# Editing a nanobody against an Actinoalloteichus DUF2218 protein

The target is a DUF2218 domain-containing protein from Actinoalloteichus.

Target sequence: MTELISDHGGHESRAFVPTHRAARYAKQLTNHFGHRVDAEWHEPVGTVRFGEGGVAVLTAEEGGLRMVATAPGSEGLATVERVVGDHLLKFATQDELRVEWVRTP

Starting nanobody, numbered sequentially along the chain: QVQLVESGGGLVQPGGRLRLSCAASGFIFLFTDFQWYRQSPGTERELVAAIGFPRNKTDYGDSVKGRFTISRDNAKTTVYLEMNSLKPEDTATYYCSADDFWGDYWGRGTQVTVSS

Computed backbone of the complex, before any changes:
């Protein structure tokens, strides 16, 4: 019996980026995207809404920045991953950050 | 590679109608803002219409309000400009442009000529 759970309502990816500047980067990213899309910063969490394309939630934790991307489709999810990841690296020129996204089932 | 290709221009009489198309390839269309600009010889390029991501908010130049309509078809990855009640002053090269999270891009333009 094959269930139709595979008609996935959402796709999710997570990254944890070690840094002592997590709050700085989370706020900076959230404010930057807020110039173009609906974004809210409520320390320690930034939420960036790309409309029907997806959402990124950026959480400053001890030891690093947690990023959770969600989207209704895999193409949208990949886009959110790229947009957030590319801009984090652009801001973090003084750090050697590495962003590894892991898709969750 | 991203590409914007305009079509639908041509010669039309005053009071006529045209529909311009901008085929957008290589873009993540749903995450992209689009605009139409126009330019006549000897003038500055001017904004005609814009449609914004993510809410499809539209904006129009004062000289075209009420006559032109911008729209987008995400399934066909195409942006449209419906032009009604055309005037000789609308004669120009019309350019499609796009802005995404990485840069700004321009098409090569399509000519619209409004003449008797």
């Amino acid at each position: 019996m094959t269930e139709l759970i595979s008609d996935h309502g959402g796709h999710e990816s997570r990254a944890f980026v070690p840094t002592h500047r997590a709050a700085r980067y989370a706020k900076q990213l959230t404010n930057h995207f807020g110039h173009r899309v609906d974004a809210e910063w409520h320390e320690p969490v930034g939420t960036v809404r790309f409309g029907e394309g997806g959402v990124a939630v950026l959480t400053a934790e001890e030891g690093g920045l947690r990023m959770v991307a969600t989207a209704p489709g895999s193409e949208g999810l990949a886009t959110v991953e790229r947009v957030v990841g590319d801009h984090l690296l652009k801001f973090a020129t003084q750090d050697e950050l590495r962003v590894e996204w892991v898709r969750t089932p | 590679q991203v590409q914007l290709v305009e079509s639908g221009g041509g010669l039309v009489q005053p009071g006529g109608r045209l529909r311009l198309s901008c085929a957008a390839s290589g873009f993540i269309f749903l995450f992209t803002d689009f605009q139409w600009y126009r330019q006549s010889p000897g003038t500055e390029r001017e904004l005609v219409a814009a449609i914004g991501f993510p809410r499809n908010k539209t904006d129009y130049g004062d000289s075209v309000k009420g006559r032109f309509t911008i729209s987008r078809d995400n399934a066909k990855t195409t942006v449209y400009l419906e032009m009604n009640s055309l005037k000789p002053e609308d004669t120009a090269t019309y350019y499609c442009s796009a802005d995404d999270f990485w840069g700004d891009y321009w098409g090569r333009g399509t000519q619209v000529t409004v003449s008797s």

The structures and the effects of each edit are inferred from computation rather than measured.

## 1. Candidate I28T

Against the target, the I28T form is predicted to perform better than the starting nanobody. In CDR1, Ile28 rests against target Thr79. Threonine keeps that contact, reaches target Glu75, and hydrogen-bonds to Thr79 and Arg82. A small side chain with a hydroxyl seems to suit this polar stretch of helix. I28T enters the parent sequence, the best design so far, on which each new candidate is built.

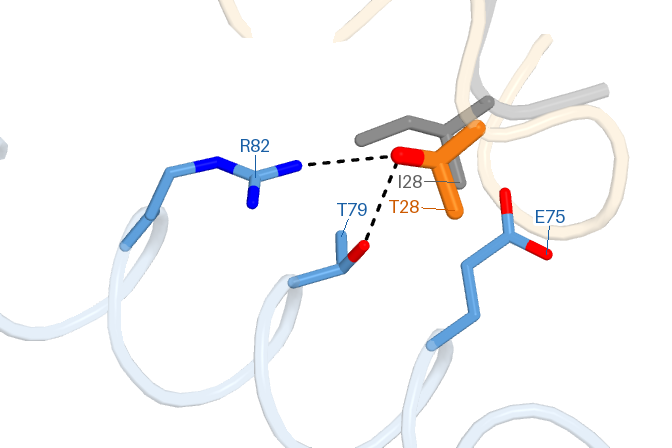
I28T near target Glu75, Thr79 and Arg82, with the old side chain gray, the new one orange and target residues blue. The close-ups each come from a single predicted structure, whose polar contacts are dashed; the text follows the consensus of the predictions, so the two can differ.

## 2. Candidate F31Y

F31Y is modelled as a strongly affinity-reducing edit. Phe31 of CDR1 nestles among target Phe50, Gly53, Gly76, Thr79 and Val80, whereas the tyrosine variant cannot be placed reliably. This largely nonpolar pocket may offer neither room nor a partner for the added hydroxyl. Phe31 stays.

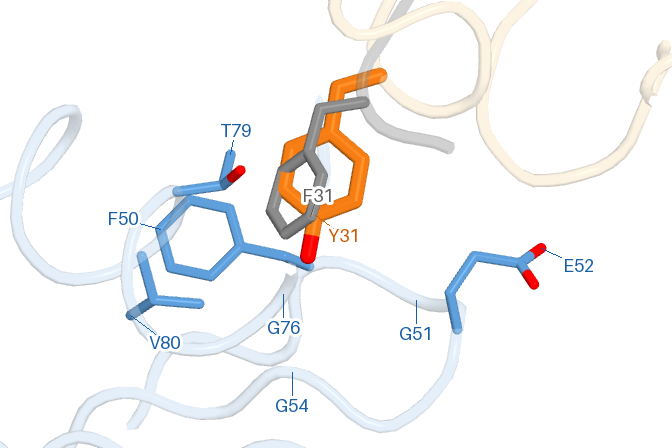
F31Y among target Phe50, Gly76, Thr79 and Val80.

## 3. Candidate F31L

The F31L variant's predicted grip is far looser than the parent sequence's. Its position on the target is uncertain, so leucine's contacts are unknown. Since leucine is also nonpolar, the pocket probably favors the size and flat shape of phenylalanine, which is retained.

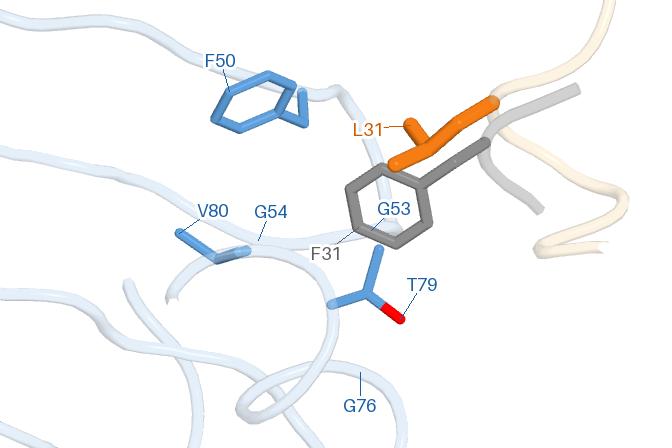
F31L beside target Phe50, Gly53, Thr79 and Val80.

## 4. Candidate D100E

Put simply, D100E is expected to make the binder stick much less tightly. Asp100 in CDR3 has a backbone hydrogen bond with target Arg36, and the variant has no dependable pose. Glutamate keeps the charge and could in principle make the same bond, so the contacts do not explain the loss. Asp100 stays.

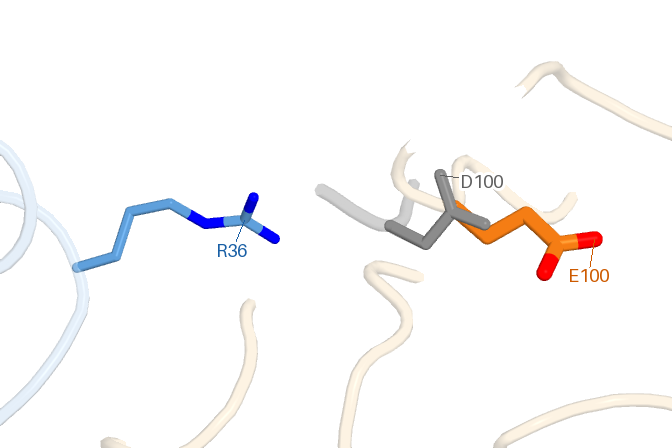
D100E next to target Arg36.

## 5. Candidate P54T

If P54T is made, binding is predicted to be better. In CDR2, Pro54 lies against target Val37 and Gly51, while threonine keeps only Val37. No added contact accounts for the gain, though removing proline's ring may let the loop settle more comfortably. P54T is carried forward.

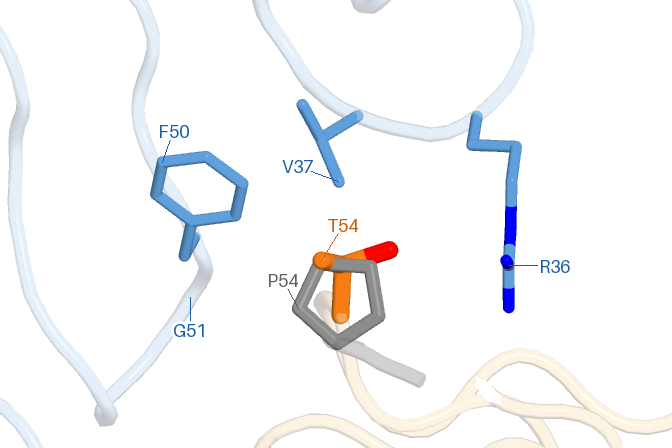
P54T with target Arg36, Val37, Phe50 and Gly51.

## 6. Candidate F101T

Computed binding with F101T worsens sharply. Phe101 of CDR3 sits among target Phe33, Arg36, Phe50 and Val83, and without it no convincing complex emerges. Threonine is probably too small and polar to fill this aromatic-lined site. The edit is dropped.

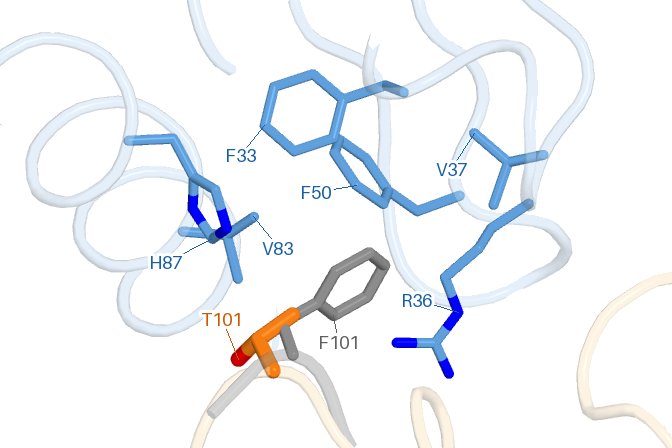
F101T laid onto the parent sequence's pose, near target Phe33, Arg36, Phe50 and Val83.

## 7. Candidate T28N, L30V, F31L

The form with T28N, L30V and F31L is predicted to perform far worse than the parent sequence. These CDR1 positions normally span target residues from Phe50 and Gly53 to the helix bearing Glu75 and Thr79, but the variant's placement is unresolved. F31L was very damaging alone and could suffice here, leaving the other edits hard to judge. None is kept.

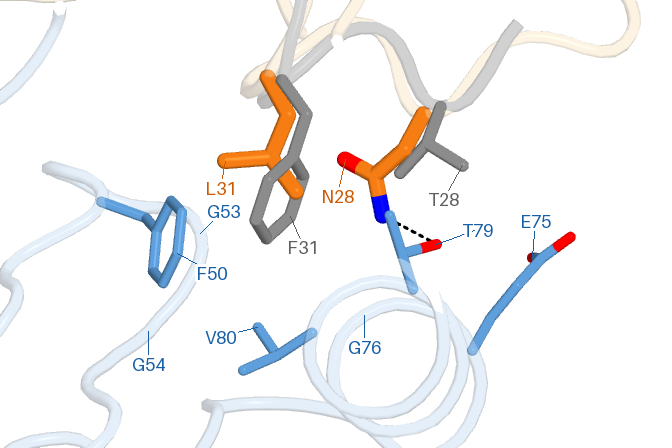
F31L and T28N with target Phe50, Glu75, Thr79 and Val80.

## 8. Candidate L30Y

In the modelled complex, L30Y reduces affinity. Binder Leu30 presses against target Gly53, whereas tyrosine only grazes Phe50, Glu52 and Gly53. Binder Thr54 gains contact with target Gly51, apparently without compensating. The larger, stiffer ring may fit this surface less closely, and Leu30 remains.

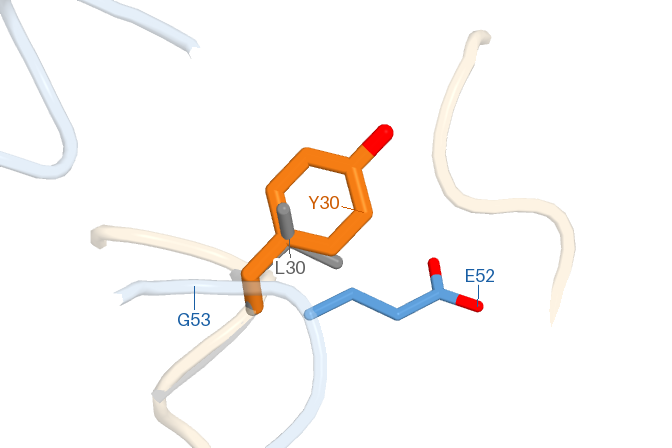
L30Y beside target Glu52 and Gly53.

## 9. Candidate R55G, W102Y

With R55G and W102Y, the predicted grip is looser than before. In CDR2, glycine gives up Arg55's faint contact with target Asp38. In CDR3, Tyr102 preserves tryptophan's hydrogen bond to target Asp86 but leans on Asp86 and His87 instead of Arg82 and Val83.

CDR1 changes too: Thr28 loses its contact with target Glu75 and its hydrogen bond to Thr79, Phe31 loses target Gly76, and Leu30 picks up target Glu75. Either a smaller ring or a more flexible CDR2 could be responsible, and both edits are discarded.

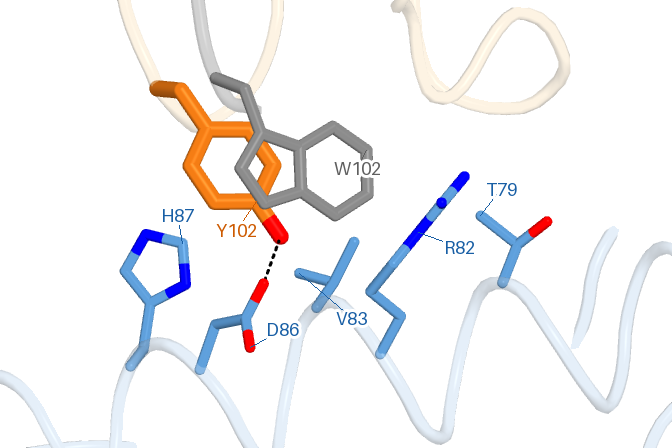
W102Y near target Arg82, Val83, Asp86 and His87.

## 10. Candidate L30I, D99E

Together, L30I and D99E are expected to make the binder stick more tightly. Glu99 in CDR3 retains aspartate's backbone hydrogen bond with target Arg36, and its longer side chain now lies along that arginine and forms a salt bridge. Ile30 merely brushes target Gly53, which leucine met more fully. The contacts suggest D99E as the helpful edit, although it is not tested alone. Both enter the parent sequence.

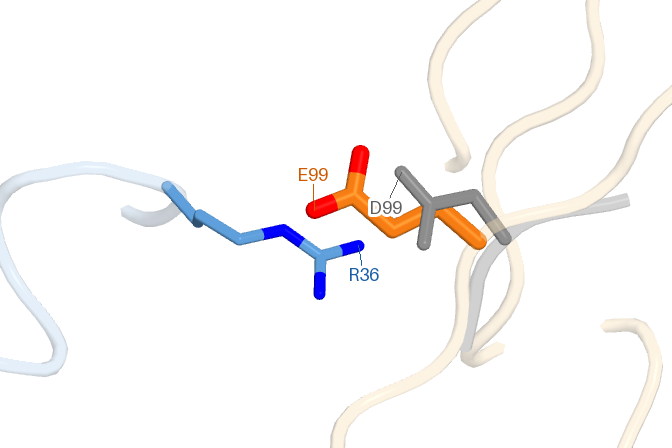
D99E alongside target Arg36.

## 11. Candidate D33P, F53I, F101Y

If D33P, F53I and F101Y are made, predicted binding is much poorer. Proline removes the charge that pairs binder Asp33 with target Arg36, and isoleucine removes the CDR2 ring covering target Val37 and Phe50. Tyrosine adds a hydroxyl where binder Phe101 meets nonpolar target Phe33, Phe50 and Val83. With no trustworthy pose and simultaneous edits, any of these could be the cause. The parent sequence stands.

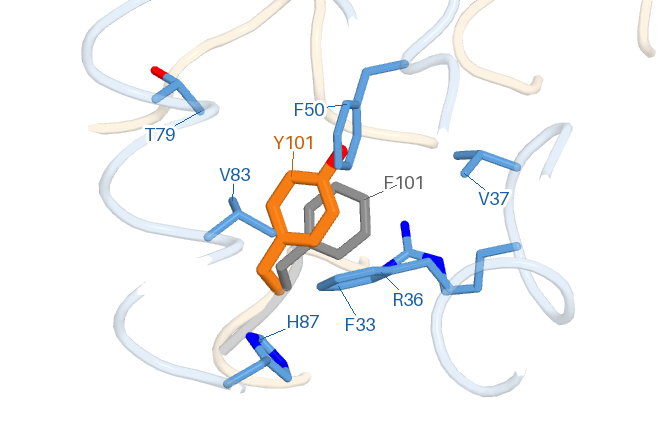
F101Y superimposed on the parent sequence's pose, among target Phe33, Phe50, Val83 and His87.

## 12. Candidate D33M, F53Y, F101E

Modelled binding with D33M, F53Y and F101E worsens greatly. Methionine cannot replace the salt bridge to target Arg36, and Tyr53 adds polarity to a ring that faced target Val37 and Phe50. Glu101 would bring a charge into a hydrophobic site, which is usually costly. The variant's orientation is uncertain and the effects cannot be separated, so these remain possibilities. All are set aside.

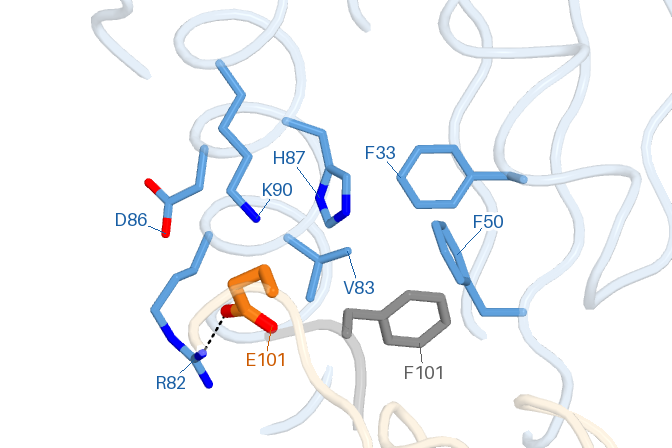
F101E with target Phe33, Phe50, Val83 and His87.

## 13. Candidate I30N, F101H

The I30N and F101H form performs far worse than the parent sequence in the prediction, and no clear binding mode appears. Binder Ile30 had little contact with target Gly53 to lose. Phe101 had both hydrophobic packing and a backbone hydrogen bond with target His87, making the smaller, more polar histidine the likelier cause. Neither edit is retained.

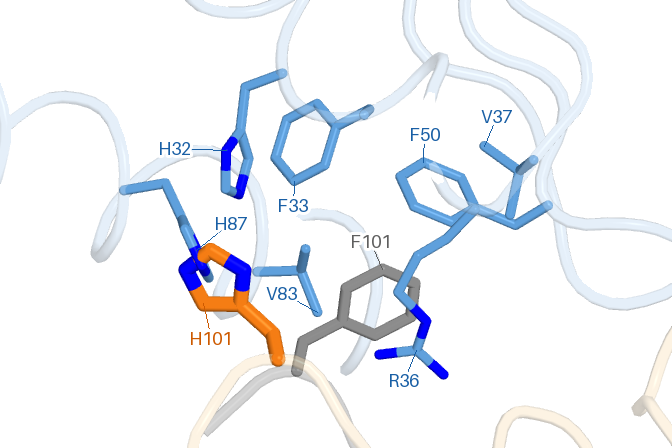
F101H overlaid on the parent sequence's pose, near target Phe33, Phe50, Val83 and His87.

## 14. Candidate I30L, T32V, T54V

The combination of I30L, T32V and T54V is predicted to enhance affinity. Restored Leu30 settles back onto target Gly53. Val54 sits against target Val37, where Thr54 had been only skimming target Gly51. Binder position 32 makes no consistent contact as either threonine or valine. Closer nonpolar packing is a plausible reason, though no single edit can be credited. All three are carried forward.

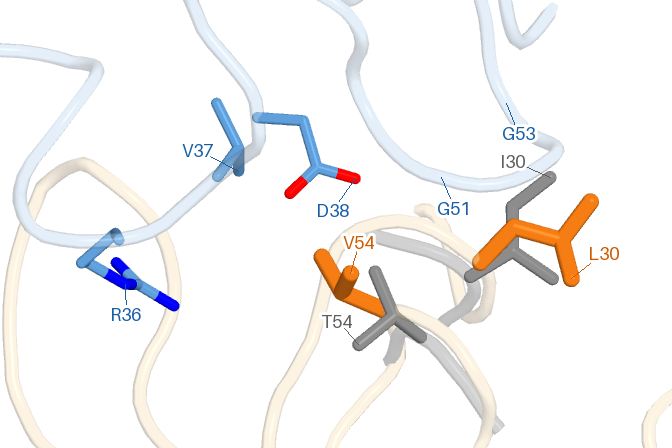
T54V and I30L with target Val37, Gly51 and Gly53.

## 15. Candidate T28S, E99S, D100T

With T28S, E99S and D100T, the computed grip is far looser. Ser28 hydrogen-bonds to target Glu75 but gives up threonine's packing on the helix and its bond to Thr79. Ser99 and Thr100 keep the backbone bonds with target Arg36, yet Glu99's packing and both negative charges disappear. Binder Leu30, Phe31 and Val54 also lose target Gly53, Gly76 and Val37, respectively. Backbone bonds alone seem unable to preserve the fit, and the edits are dropped.

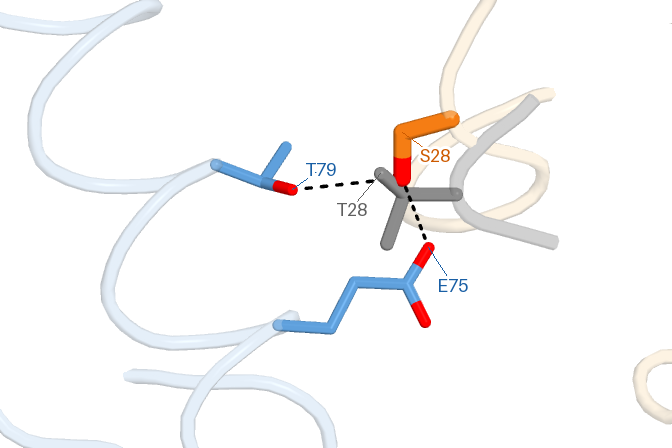
T28S next to target Glu75 and Thr79.

## 16. Candidate V54Q, F101R

V54Q and F101R are expected to make the binder stick far less tightly. Glutamine replaces a nonpolar contact with target Val37, while Arg101 would put a positive charge in the hydrophobic site beside target Arg36. The complex is too uncertain to show new contacts, but the result agrees with the earlier losses on replacing Phe101. The parent sequence is unchanged.

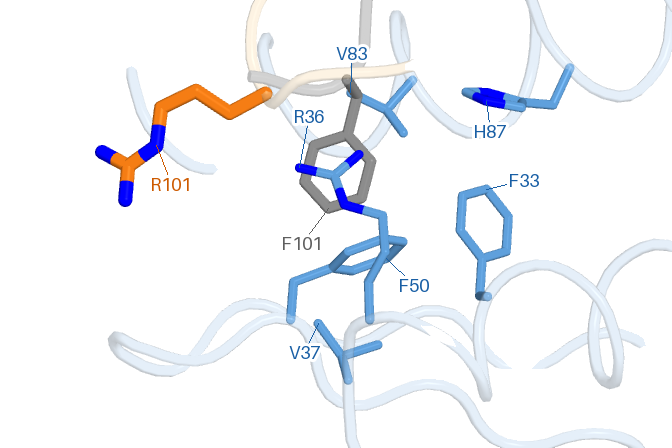
F101R among target Phe33, Arg36, Phe50 and Val83.

## 17. Candidate F101L

If F101L is made, binding is predicted to be much poorer. Leucine still reaches target Phe50 and Val83 but loses Phe33 and Arg36, while binder Trp102 gains contact with target Thr79. Hydrophobicity alone appears insufficient, probably because the phenyl ring spans a site that leucine only partly fills. Phe101 stays.

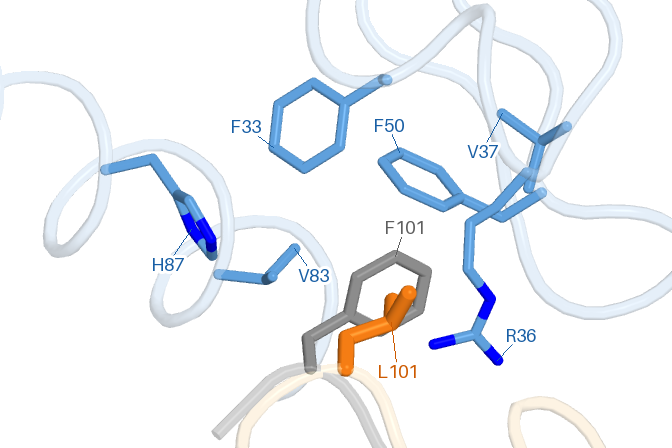
F101L with target Phe33, Arg36, Phe50 and Val83.

## What this target wants from a binder

Candidate 14 is the best design overall and is predicted to bind far better than the start. Its net edits are I28T, T32V, P54V and D99E.

Final sequence: QVQLVESGGGLVQPGGRLRLSCAASGFTFLFVDFQWYRQSPGTERELVAAIGFVRNKTDYGDSVKGRFTISRDNAKTTVYLEMNSLKPEDTATYYCSAEDFWGDYWGRGTQVTVSS

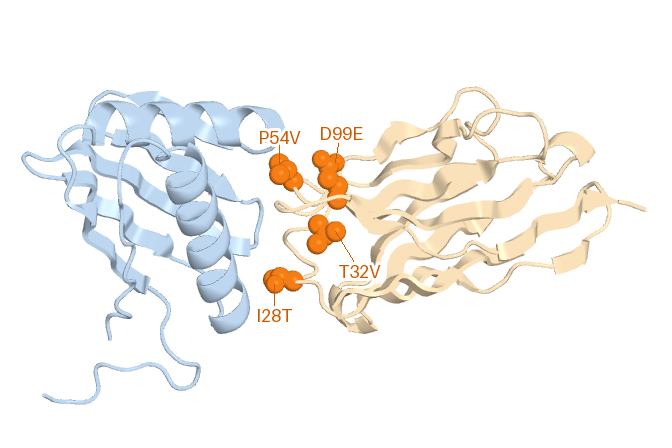
The final complex, with the target pale blue, the binder pale orange and side chains that differ from the start as orange spheres.

The predictions favor phenylalanine at binder positions 31 and 101, both meeting target Phe50 within largely nonpolar sites. Every candidate replacing either fares far worse, even with leucine. Binder Phe53 and Trp102 extend this surface, although neither is edited alone.

Around target Arg36, the favored design has acidic binder residues: Asp33 for a salt bridge, and Glu99 and Asp100 with their backbone hydrogen bonds. Glu99 still lies along the arginine in the final model, though its salt bridge is no longer seen. Binder Arg55 pairs with target Asp38.

At the edges, the predictions favor threonine at 28 to hydrogen-bond with target Thr79, leucine at 30 against target Gly53, and a small branched residue at 54 near target Val37. They disfavor tyrosine at 30, lengthening Asp100 to glutamate and, most consistently, smaller, more polar or charged replacements for the two central phenylalanines.